# Reading a Nanobody Interface, One Mutant at a Time

Our target was G patch domain-containing protein 11-like from *Rhagoletis pomonella*.

Target sequence: ADERFAIGALKRCQLTCETIDVENGIKEPELSWFWPERESNLSEEANEAPEDIAIADDISDEEEFTPIEKLEMLTSYLRTSYKFCFWCGVHYKDQEDMSTNCPGEARDDH

Starting nanobody, numbered sequentially along the chain: QVQLQESGGGLVQAGGSLRLSCAASGSSIANYPAGWYRQAPGKQREFVAISLKVFPFYAGSVKGRFTISRDNAKNTVYLQMNSLEPEDTAVYYCNVVIGRTNYWGQGTQVTVSA

Co-folded model of the target and the binder:
């Protein structure tokens, strides 16, 4: 049950992460799964050459982190990098503001 | 590509400390995610810690006891392990992620006796 929620929340968190990263001049994610999976990521050159689409990345991502771990990592990334709480939906002014006004780091704190 | 060599494992009593090292060669790892995983006999490999540009992230079972760090001049990633418990016994593997490719070391044994 928590895993199904985490999968859905992760997709929304990935969208949020990409949006904020791009607004801040980030051109690519530090880990591929920080941003939503896009089929055309390798085909941004607009040439859909018939060479094989690499499949290896789905094995690497899912075998190394559970959806819950990914969600925890991404929410922590947003807090650390941008003082943004995914659960509140709030950009805090600074760390003190976030410590004072955010209920906590976890989903269950909200 | 990149080659990774772990060291620093060994036998230690519960409550003790060890520092693992992962020396990289072939390419700089300074700008890439680097981390540690472990595998106990008969179990799946599990995440321990990862060093990202902006922050380290830890598995819940090691948070507060383990610290990941880097020395970019030596092209090396470290795992400081404090307050070791018998359940920390495993082979520890270094990992570096470049793009979508994971590079792995050969592992170093850590054994924590009661």
């Amino acid at each position: 049950a928590d895993e199904r929620f985490a999968i859905g929340a992760l997709k929304r968190c990935q969208l949020t992460c990409e949006t904020i990263d791009v607004e801040n001049g980030i051109k690519e994610p530090e880990l591929s799964w920080f941003w939503p999976e896009r089929e055309s990521n390798l085909s941004e050159e607009a040439n859909e050459a018939p060479e094989d689409i690499a499949i290896a990345d789905d094995i690497s991502d899912e075998e190394e982190f559970t959806p819950i771990e990914k969600l925890e990592m991404l929410t922590s990334y947003l807090r650390t990098s941008y003082k943004f709480c995914f659960w509140c939906g709030v950009h805090y002014k600074d760390q003190e503001d976030m410590s004072t006004n955010c209920p906590g780091e976890a989903r269950d704190d909200h | 590509q990149v080659q990774l060599q772990e060291s620093g494992g060994g036998l230690v009593q519960a409550g003790g400390s060890l520092r693992l090292s992962c020396a990289a060669s072939g390419s700089s790892i300074a700008n890439y995610p680097a981390g540690w995983y472990r595998q106990a006999p008969g179990k799946q490999r599990e995440f321990v810690a990862i060093s990202l540009k902006v922050f380290p992230f830890y598995a819940g079972s090691v948070k507060g006891r383990f610290t990941i760090s880097r020395d970019n001049a030596k092209n090396t990633v470290y795992l400081q392990m404090n307050s070791l418990e018998p359940e920390d016994t495993a082979v520890y593997y270094c990992n570096v992620v470049i793009g979508r490719t994971n590079y792995w070391g050969q592992g170093t044994q850590v054994t924590v006796s009661a």

Every structure and binding effect in this talk was computed, not measured, and only experiments could confirm them.

## CDR2 and the tip of CDR3

The first mutant was built on the starting design, our first running best. It carried four changes. In CDR2, Leu52 to Phe replaced a side chain resting on the target's Glu30, Leu31 and Met73, and Val54 to Pro replaced one touching Tyr77. In CDR3, Arg100 to Gly removed a salt bridge with the target's Glu37 and a contact with Ser32, while Asn102 to Tyr removed a hydrogen bond to Glu64. The result was a large predicted loss, and the starting design stayed in place. The model could not settle on a binding pose, so no new contacts can be read. Losing arginine's charge beside an acidic residue may have contributed.

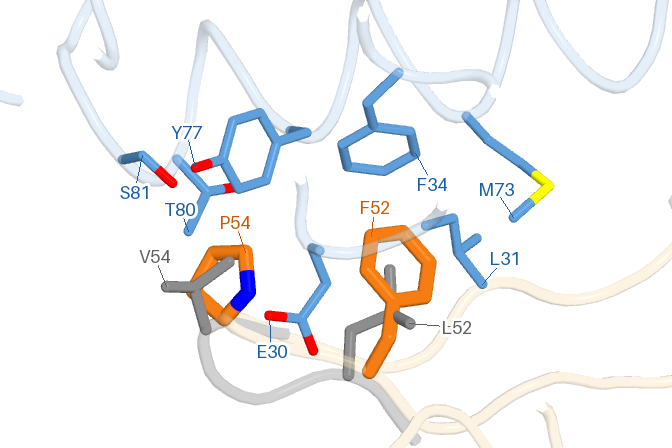
Leu52 to Phe and Val54 to Pro, with the old side chains gray, the new ones orange and target residues including Glu30, Leu31, Met73 and Tyr77 blue. Dashes in these pictures mark polar contacts in a single prediction; the text goes by what most predictions agree on, which may be fewer bonds.

The next mutant combined Lys53 to Arg, Phe55 to Thr and Arg100 to Asn. In CDR2, Lys53 touched the target's Glu30 and hydrogen-bonded to it through its own backbone, while Phe55 lay against Ser76, Tyr77 and Thr80 on a helix. Arg100 was the CDR3 residue bridging to Glu37. This mutant was expected to be a weaker binder than the running best, which was kept. The pose shifted. Arg53 preserved both Glu30 contacts, but Thr55 reached only Thr80 and Asn100 held nothing steadily. Val54 picked up Ser81. Threonine's smaller side chain probably covered less of the helix.

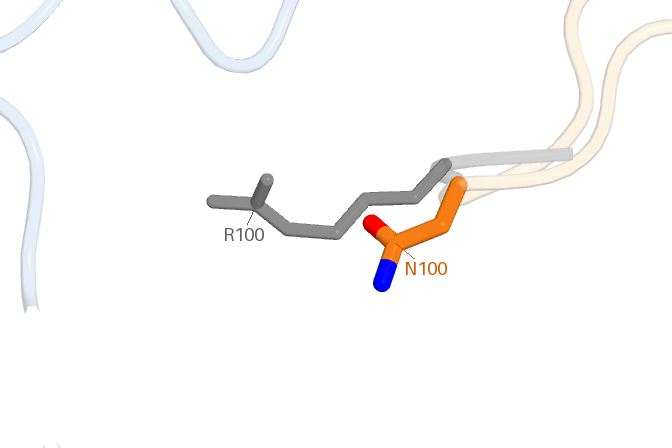
Arg100 to Asn, with the old binder laid onto the new pose and no target residue close enough to be drawn.

Then came Leu52 to Tyr, Lys53 to Arg and Phe57 to Ala, all in CDR2. Leu52 and Lys53 had the contacts already described, and Phe57 sat against the target's Glu72 and Met73. The modelled interface deteriorated badly, leaving the running best unchanged. No trustworthy pose emerged. Alanine is far smaller than phenylalanine, so a lost nonpolar surface near Met73 is one plausible factor.

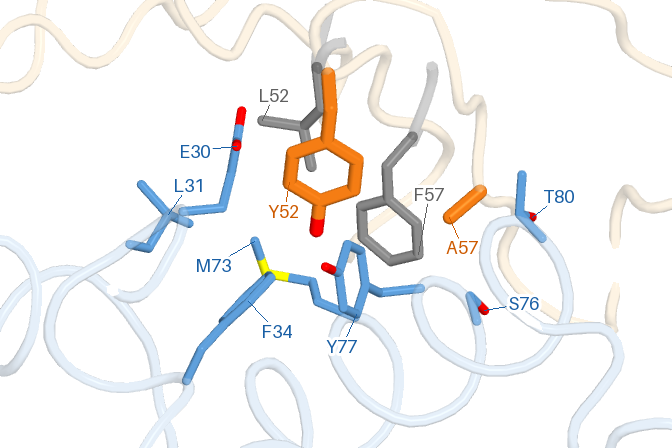
Leu52 to Tyr and Phe57 to Ala, with target residues including Glu30, Leu31, Met73 and Ser76.

Another mutant brought Leu52 to Gln and Phe55 to Leu in CDR2, with Arg100 to Leu in CDR3. The old residues covered Glu30, Leu31 and Met73; the helix around Tyr77; and Ser32 with Glu37. A large loss was predicted, and the running best held. Again the pose was too uncertain to interpret. Polar glutamine in a partly nonpolar spot and uncharged leucine near Glu37 both look like poor matches, though the model cannot separate them.

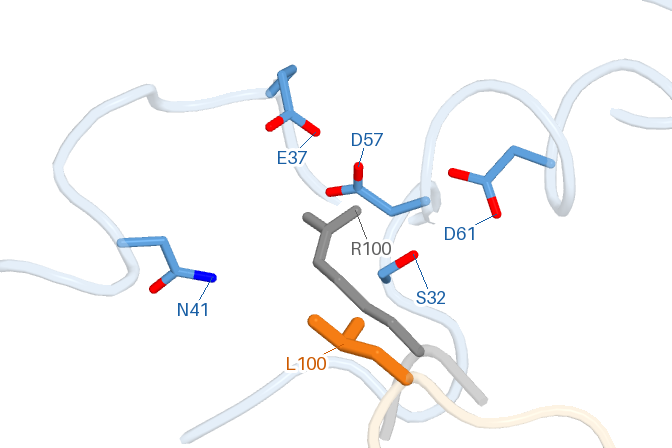
Arg100 to Leu, with the mutant laid onto the earlier design's pose and target residues including Ser32, Glu37 and Asp61.

The following mutant stayed within CDR2: Leu52 to Met, Phe55 to Tyr and Phe57 to Tyr. Together, the original three side chains spanned the target from Glu30 and Leu31 to the helix residues Glu72, Met73, Ser76, Tyr77 and Thr80. Binding was predicted to weaken, so the running best remained. Met52 kept every contact, and Tyr57 even added a hydrogen bond to Glu72. Tyr55, however, kept only Ser76, and the unchanged Arg100 lost both Ser32 and Glu37. Those losses may have outweighed the added bond.

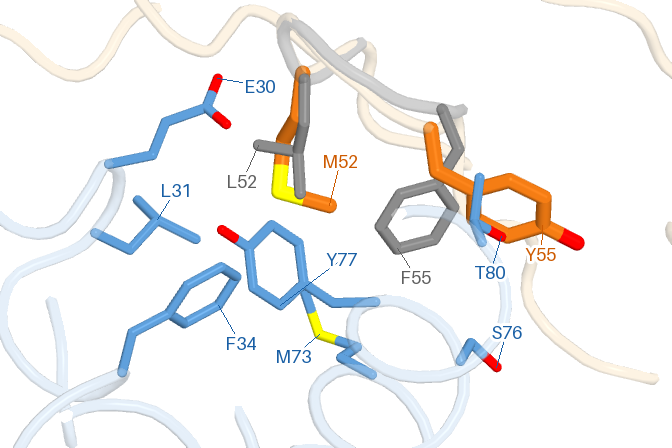
Leu52 to Met and Phe55 to Tyr, with target residues including Glu30, Leu31, Met73 and Ser76.

## From CDR1 across to CDR3

One mutant touched all three loops: Ile29 to Val in CDR1, Phe55 to Ile in CDR2 and Asn102 to Ala in CDR3. Ile29 had no steady contact, Phe55 covered Ser76, Tyr77 and Thr80, and Asn102 hydrogen-bonded to the target's Glu64. This time there was a predicted gain, and all three changes were carried forward in a new running best. Ile55 still touched Ser76 and Thr80 but not Tyr77. Ala102 and Val29 made no steady contact, and Arg100 lost its hold on Ser32 and Glu37. The contacts do not explain the improvement.

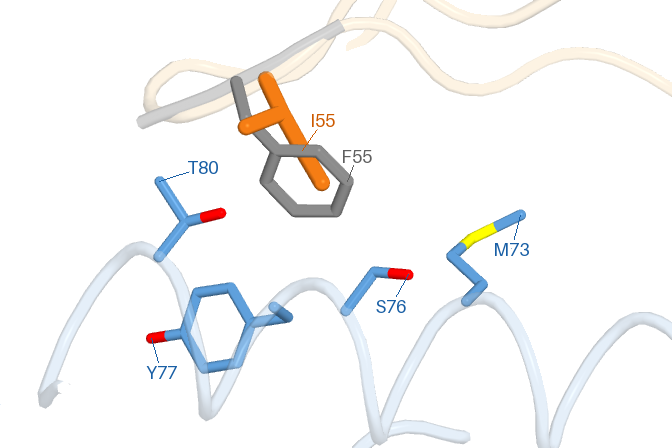
Phe55 to Ile, with the target's Met73, Ser76, Tyr77 and Thr80.

On that new background, the next mutant had Lys53 to Arg and Ile55 to Leu in CDR2, plus Val97 to Ile and Ala102 to Trp in CDR3. Lys53 held Glu30, Ile55 held Ser76 and Thr80, Val97 rested on Leu31, and Ala102 was free. The combination was expected to be a weaker binder, and it was not kept. Trp102 gained Asp61, Glu64 and Phe65, but framework residues Tyr37 and Trp104 lost contacts with Phe65 and Glu64. Arg53 kept only its backbone hydrogen bond, Leu55 exchanged Thr80 for Tyr77, and Ile97 had little hold on Leu31. Bulky tryptophan may have crowded its neighbors.

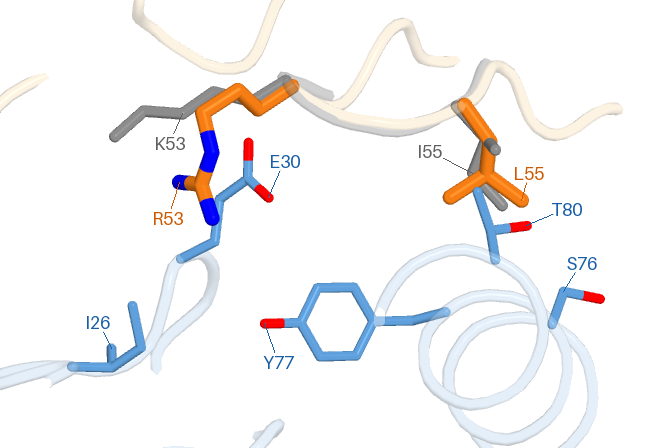
Ile55 to Leu and Lys53 to Arg, with target residues including Glu30, Ser76, Tyr77 and Thr80.

Pro33 to Val in CDR1 joined Ala59 to Ile in CDR2, and Val97 to His and Arg100 to Thr in CDR3. Pro33 lay on the target's Glu30 and Leu31, Ala59 grazed Glu69, Val97 met Leu31, and Arg100 hydrogen-bonded to Asn41. The modelled interface became much worse, and the running best survived. The binding pose was unreliable. Swapping nonpolar valine for polar histidine near Leu31 may have hurt, but nothing isolates it.

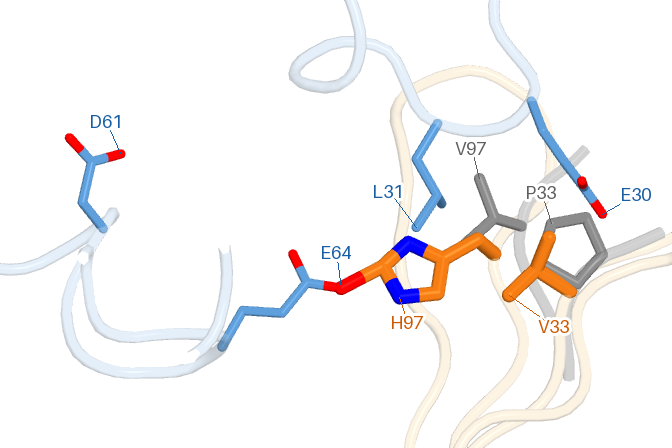
Pro33 to Val and Val97 to His, with the target's Glu30, Leu31, Asp61 and Glu64.

Next, three aromatic residues went in: Pro33 to Trp in CDR1, with Leu52 to Tyr and Ile55 to Tyr in CDR2. Pro33 and Leu52 both contacted Glu30 and Leu31, while Ile55 touched Ser76 and Thr80. Binding was predicted to weaken severely, so none of them was adopted. The model offered no dependable pose. Three larger side chains may simply have been too much bulk for this surface.

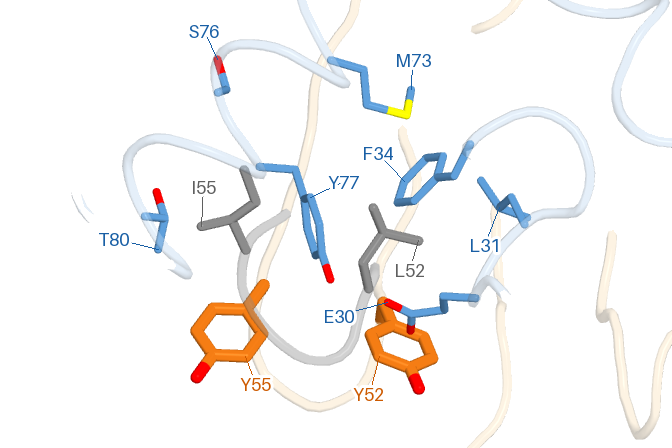
Ile55 to Tyr and Leu52 to Tyr, with the mutant laid onto the earlier design's pose and target residues including Glu30, Leu31, Ser76 and Tyr77.

## The Glu30 contact and CDR3

Another mutant paired Lys53 to Arg and Pro56 to Asp in CDR2 with Val97 to Ile and Thr101 to Val in CDR3. Lys53 held Glu30 and Val97 rested on Leu31; Pro56 and Thr101 had no steady contact. It was predicted to strengthen binding, so all four changes entered the running best. Arg53 kept both Glu30 contacts, Ile97 moved to Asp61, and Val101 only grazed Ser60. Asp56 touched nothing steadily. Elsewhere, Ile55 regained Tyr77 and Arg100 regained Ser32. That broader contact may have helped, though no single change can claim the gain.

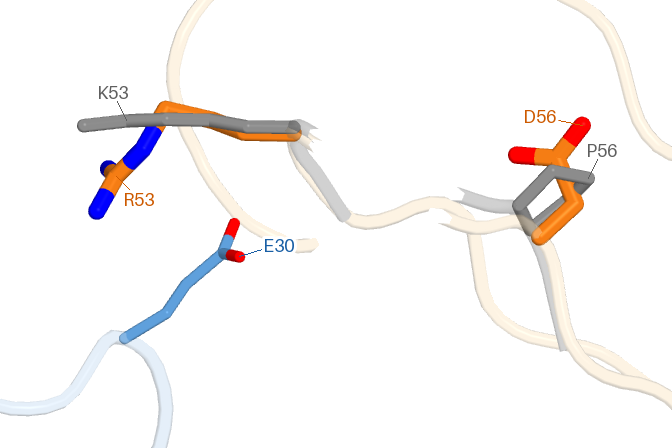
Lys53 to Arg and Pro56 to Asp, with the target's Glu30.

The next mutant carried Pro33 to Thr in CDR1, and Ile50 to Asn, Ile55 to Val and Phe57 to Lys in CDR2. Pro33 held Glu30 and Leu31, Ile50 touched Met73, Ile55 covered Ser76, Tyr77 and Thr80, and Phe57 reached Glu72, Met73 and Ser76. A heavy loss was predicted, and the running best was retained. No pose was reliable enough to compare. Polar asparagine and charged lysine probably suited the Met73 area less well than the nonpolar originals.

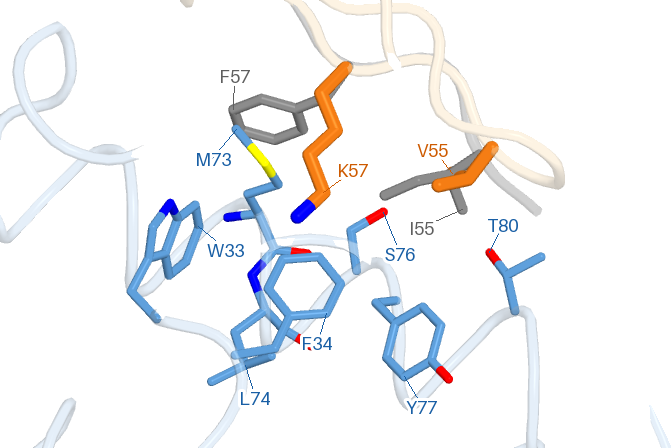
Phe57 to Lys and Ile55 to Val, with the mutant laid onto the earlier design's pose and target residues including Met73, Ser76, Tyr77 and Thr80.

Leu52 to Ile and Arg53 to Leu in CDR2 then met Arg100 to Gln in CDR3. Leu52 covered Glu30, Leu31 and Phe34, and Arg53 held Glu30. Arg100 formed salt bridges with the target's Glu28 and Asp61, hydrogen-bonded to the backbone of Pro29 and Glu30, and touched Ser32. The mutant was expected to be a far weaker binder and was set aside. Gln100 kept only Ser32, Ile52 lost Glu30, and Leu53 scarcely met it. Val54 also lost Ser81. Removing two positive charges from an acidic neighborhood is a likely contributor.

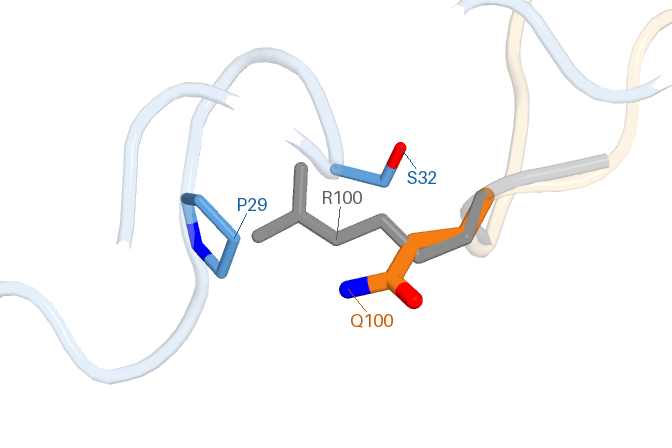
Arg100 to Gln, with the old binder laid onto the new pose and the target's Pro29 and Ser32.

Leu52 to Ile returned with Val54 to Ala in CDR2 and Arg100 to Thr in CDR3. Val54 had been touching Tyr77, Thr80 and Ser81; the other two had the contacts just described. Again there was a large predicted loss, and the running best did not change. The pose shifted: Ala54 lost its steady contacts, Thr100 only brushed Asp58, and Ile52 kept Leu31 and Phe34. Arg53 turned to Tyr77, gaining a hydrogen bond but losing its backbone bond to Glu30, and Pro33 lost Glu30. Uncharged threonine could not replace arginine's salt bridges, which may explain part of the loss.

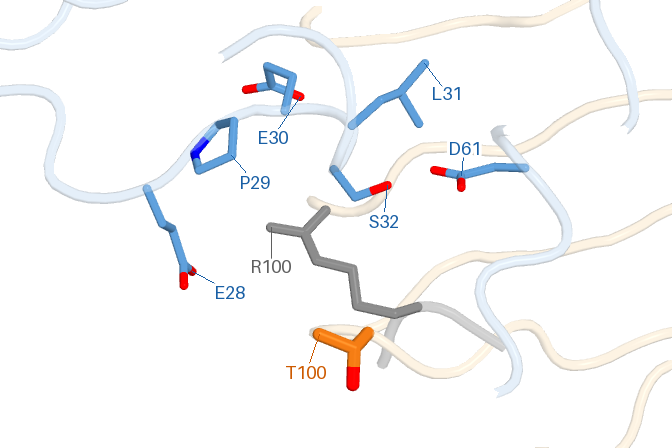
Arg100 to Thr, with target residues including Glu28, Glu30, Ser32 and Asp61.

## The CDR2 surface revisited

Three CDR2 changes came next: Arg53 to Phe, Ile55 to Asn and Phe57 to Ile. Their predecessors held Glu30; Ser76, Tyr77 and Thr80; and Glu72, Met73 and Ser76. The modelled interface deteriorated sharply, and the running best stood. Its pose could not be trusted. Losing the charge near Glu30 and placing polar asparagine at a largely nonpolar contact are both possible causes.

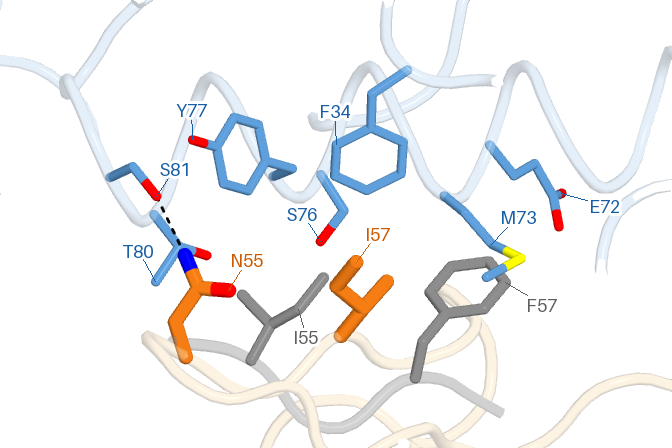
Phe57 to Ile and Ile55 to Asn, with target residues including Glu72, Met73, Ser76 and Tyr77.

Pro33 to Arg in CDR1 was then combined with Leu52 to Ile, Ile55 to Val and Phe57 to Leu in CDR2. The old side chains formed a continuous stretch of contacts from Glu30 and Leu31 to Thr80. Predicted binding fell steeply, leaving the running best as it was. With no settled pose, the cause stays open; the smaller side chains at 55 and 57 may have covered less surface.

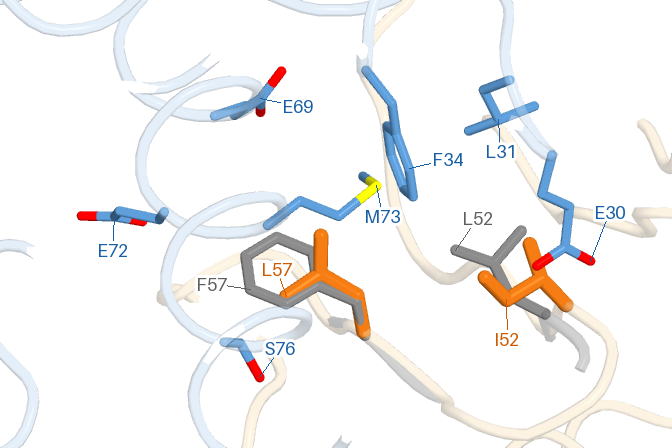
Leu52 to Ile and Phe57 to Leu, with the mutant laid onto the earlier design's pose and target residues including Glu30, Leu31, Glu72 and Met73.

One more mutant had Arg53 to Ile and Ile55 to Leu in CDR2, with Ile97 to Val and Ala102 to Asn in CDR3. Arg53 held Glu30, Ile55 covered Ser76, Tyr77 and Thr80, Ile97 touched Asp61, and Ala102 grazed Ser60. It was expected to be a much weaker binder, and the running best was kept. Yet Ile53 and Leu55 retained their listed contacts, and Asn102 gained a hydrogen bond to Ser60. Only Val97 lost its partner, Asp61. The missing charge at 53 may matter, but the contacts do not account for so large a drop.

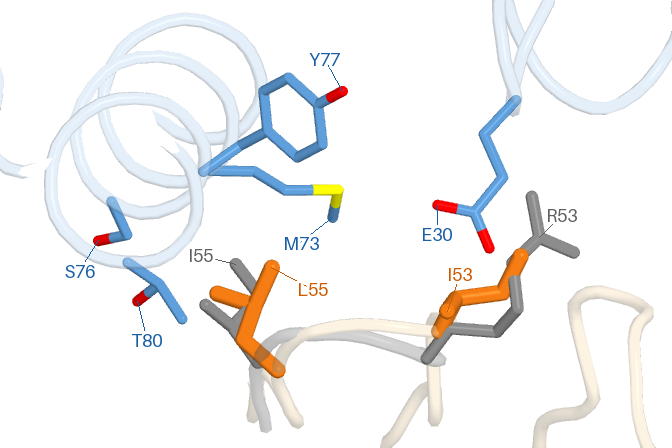
Ile55 to Leu and Arg53 to Ile, with target residues including Glu30, Ser76, Tyr77 and Thr80.

## The whole interface

The overall best was the mutant that brought in Arg53, Asp56, Ile97 and Val101, on top of the earlier Val29, Ile55 and Ala102. It was predicted to bind far better than the starting design, with moderate confidence in its interface.

Final sequence: QVQLQESGGGLVQAGGSLRLSCAASGSSVANYPAGWYRQAPGKQREFVAISLRVIDFYAGSVKGRFTISRDNAKNTVYLQMNSLEPEDTAVYYCNVIIGRVAYWGQGTQVTVSA

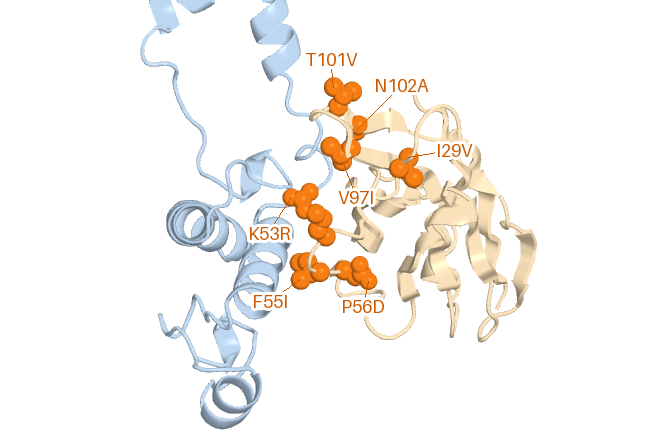
The whole final complex, with the target pale blue, the binder pale orange and the side chains that differ from the start shown as orange spheres.

## What this target wants from a binder

The predictions favor a nonpolar CDR2 surface against the target's Leu31, Phe34, Met73 and Tyr77. Ile50, Leu52, Val54, Ile55 and Phe57 supply it. Every replacement tried at 50, 52, 54 and 57 came in a losing mutant, although Met52 kept its contacts. At 55, isoleucine belonged to the gains; threonine, asparagine, tyrosine, leucine and valine did not.

Near the acidic residues, positive charge looks useful. Arg100 reaches Glu28 and Asp61, and every substitute for it came with a loss. At 53, lysine and arginine both held Glu30, whereas leucine, isoleucine and phenylalanine appeared only in much weaker mutants.

Pro33 is best left alone on present evidence, since valine, tryptophan, threonine and arginine all accompanied large losses. Position 97 is less certain: isoleucine appeared in both a gain and a loss. Small Ala102 fared better than tryptophan or asparagine there. The framework residues Tyr37, Arg45, Phe47 and Trp104, never varied, support the edge around Glu64, Phe65 and Glu69.

What to avoid, then, is polar side chains on the Met73 surface, lost charge at 53 or 100, and added bulk at 33 or 102. Because the changes always came in groups, these remain predicted preferences, best tested one position at a time.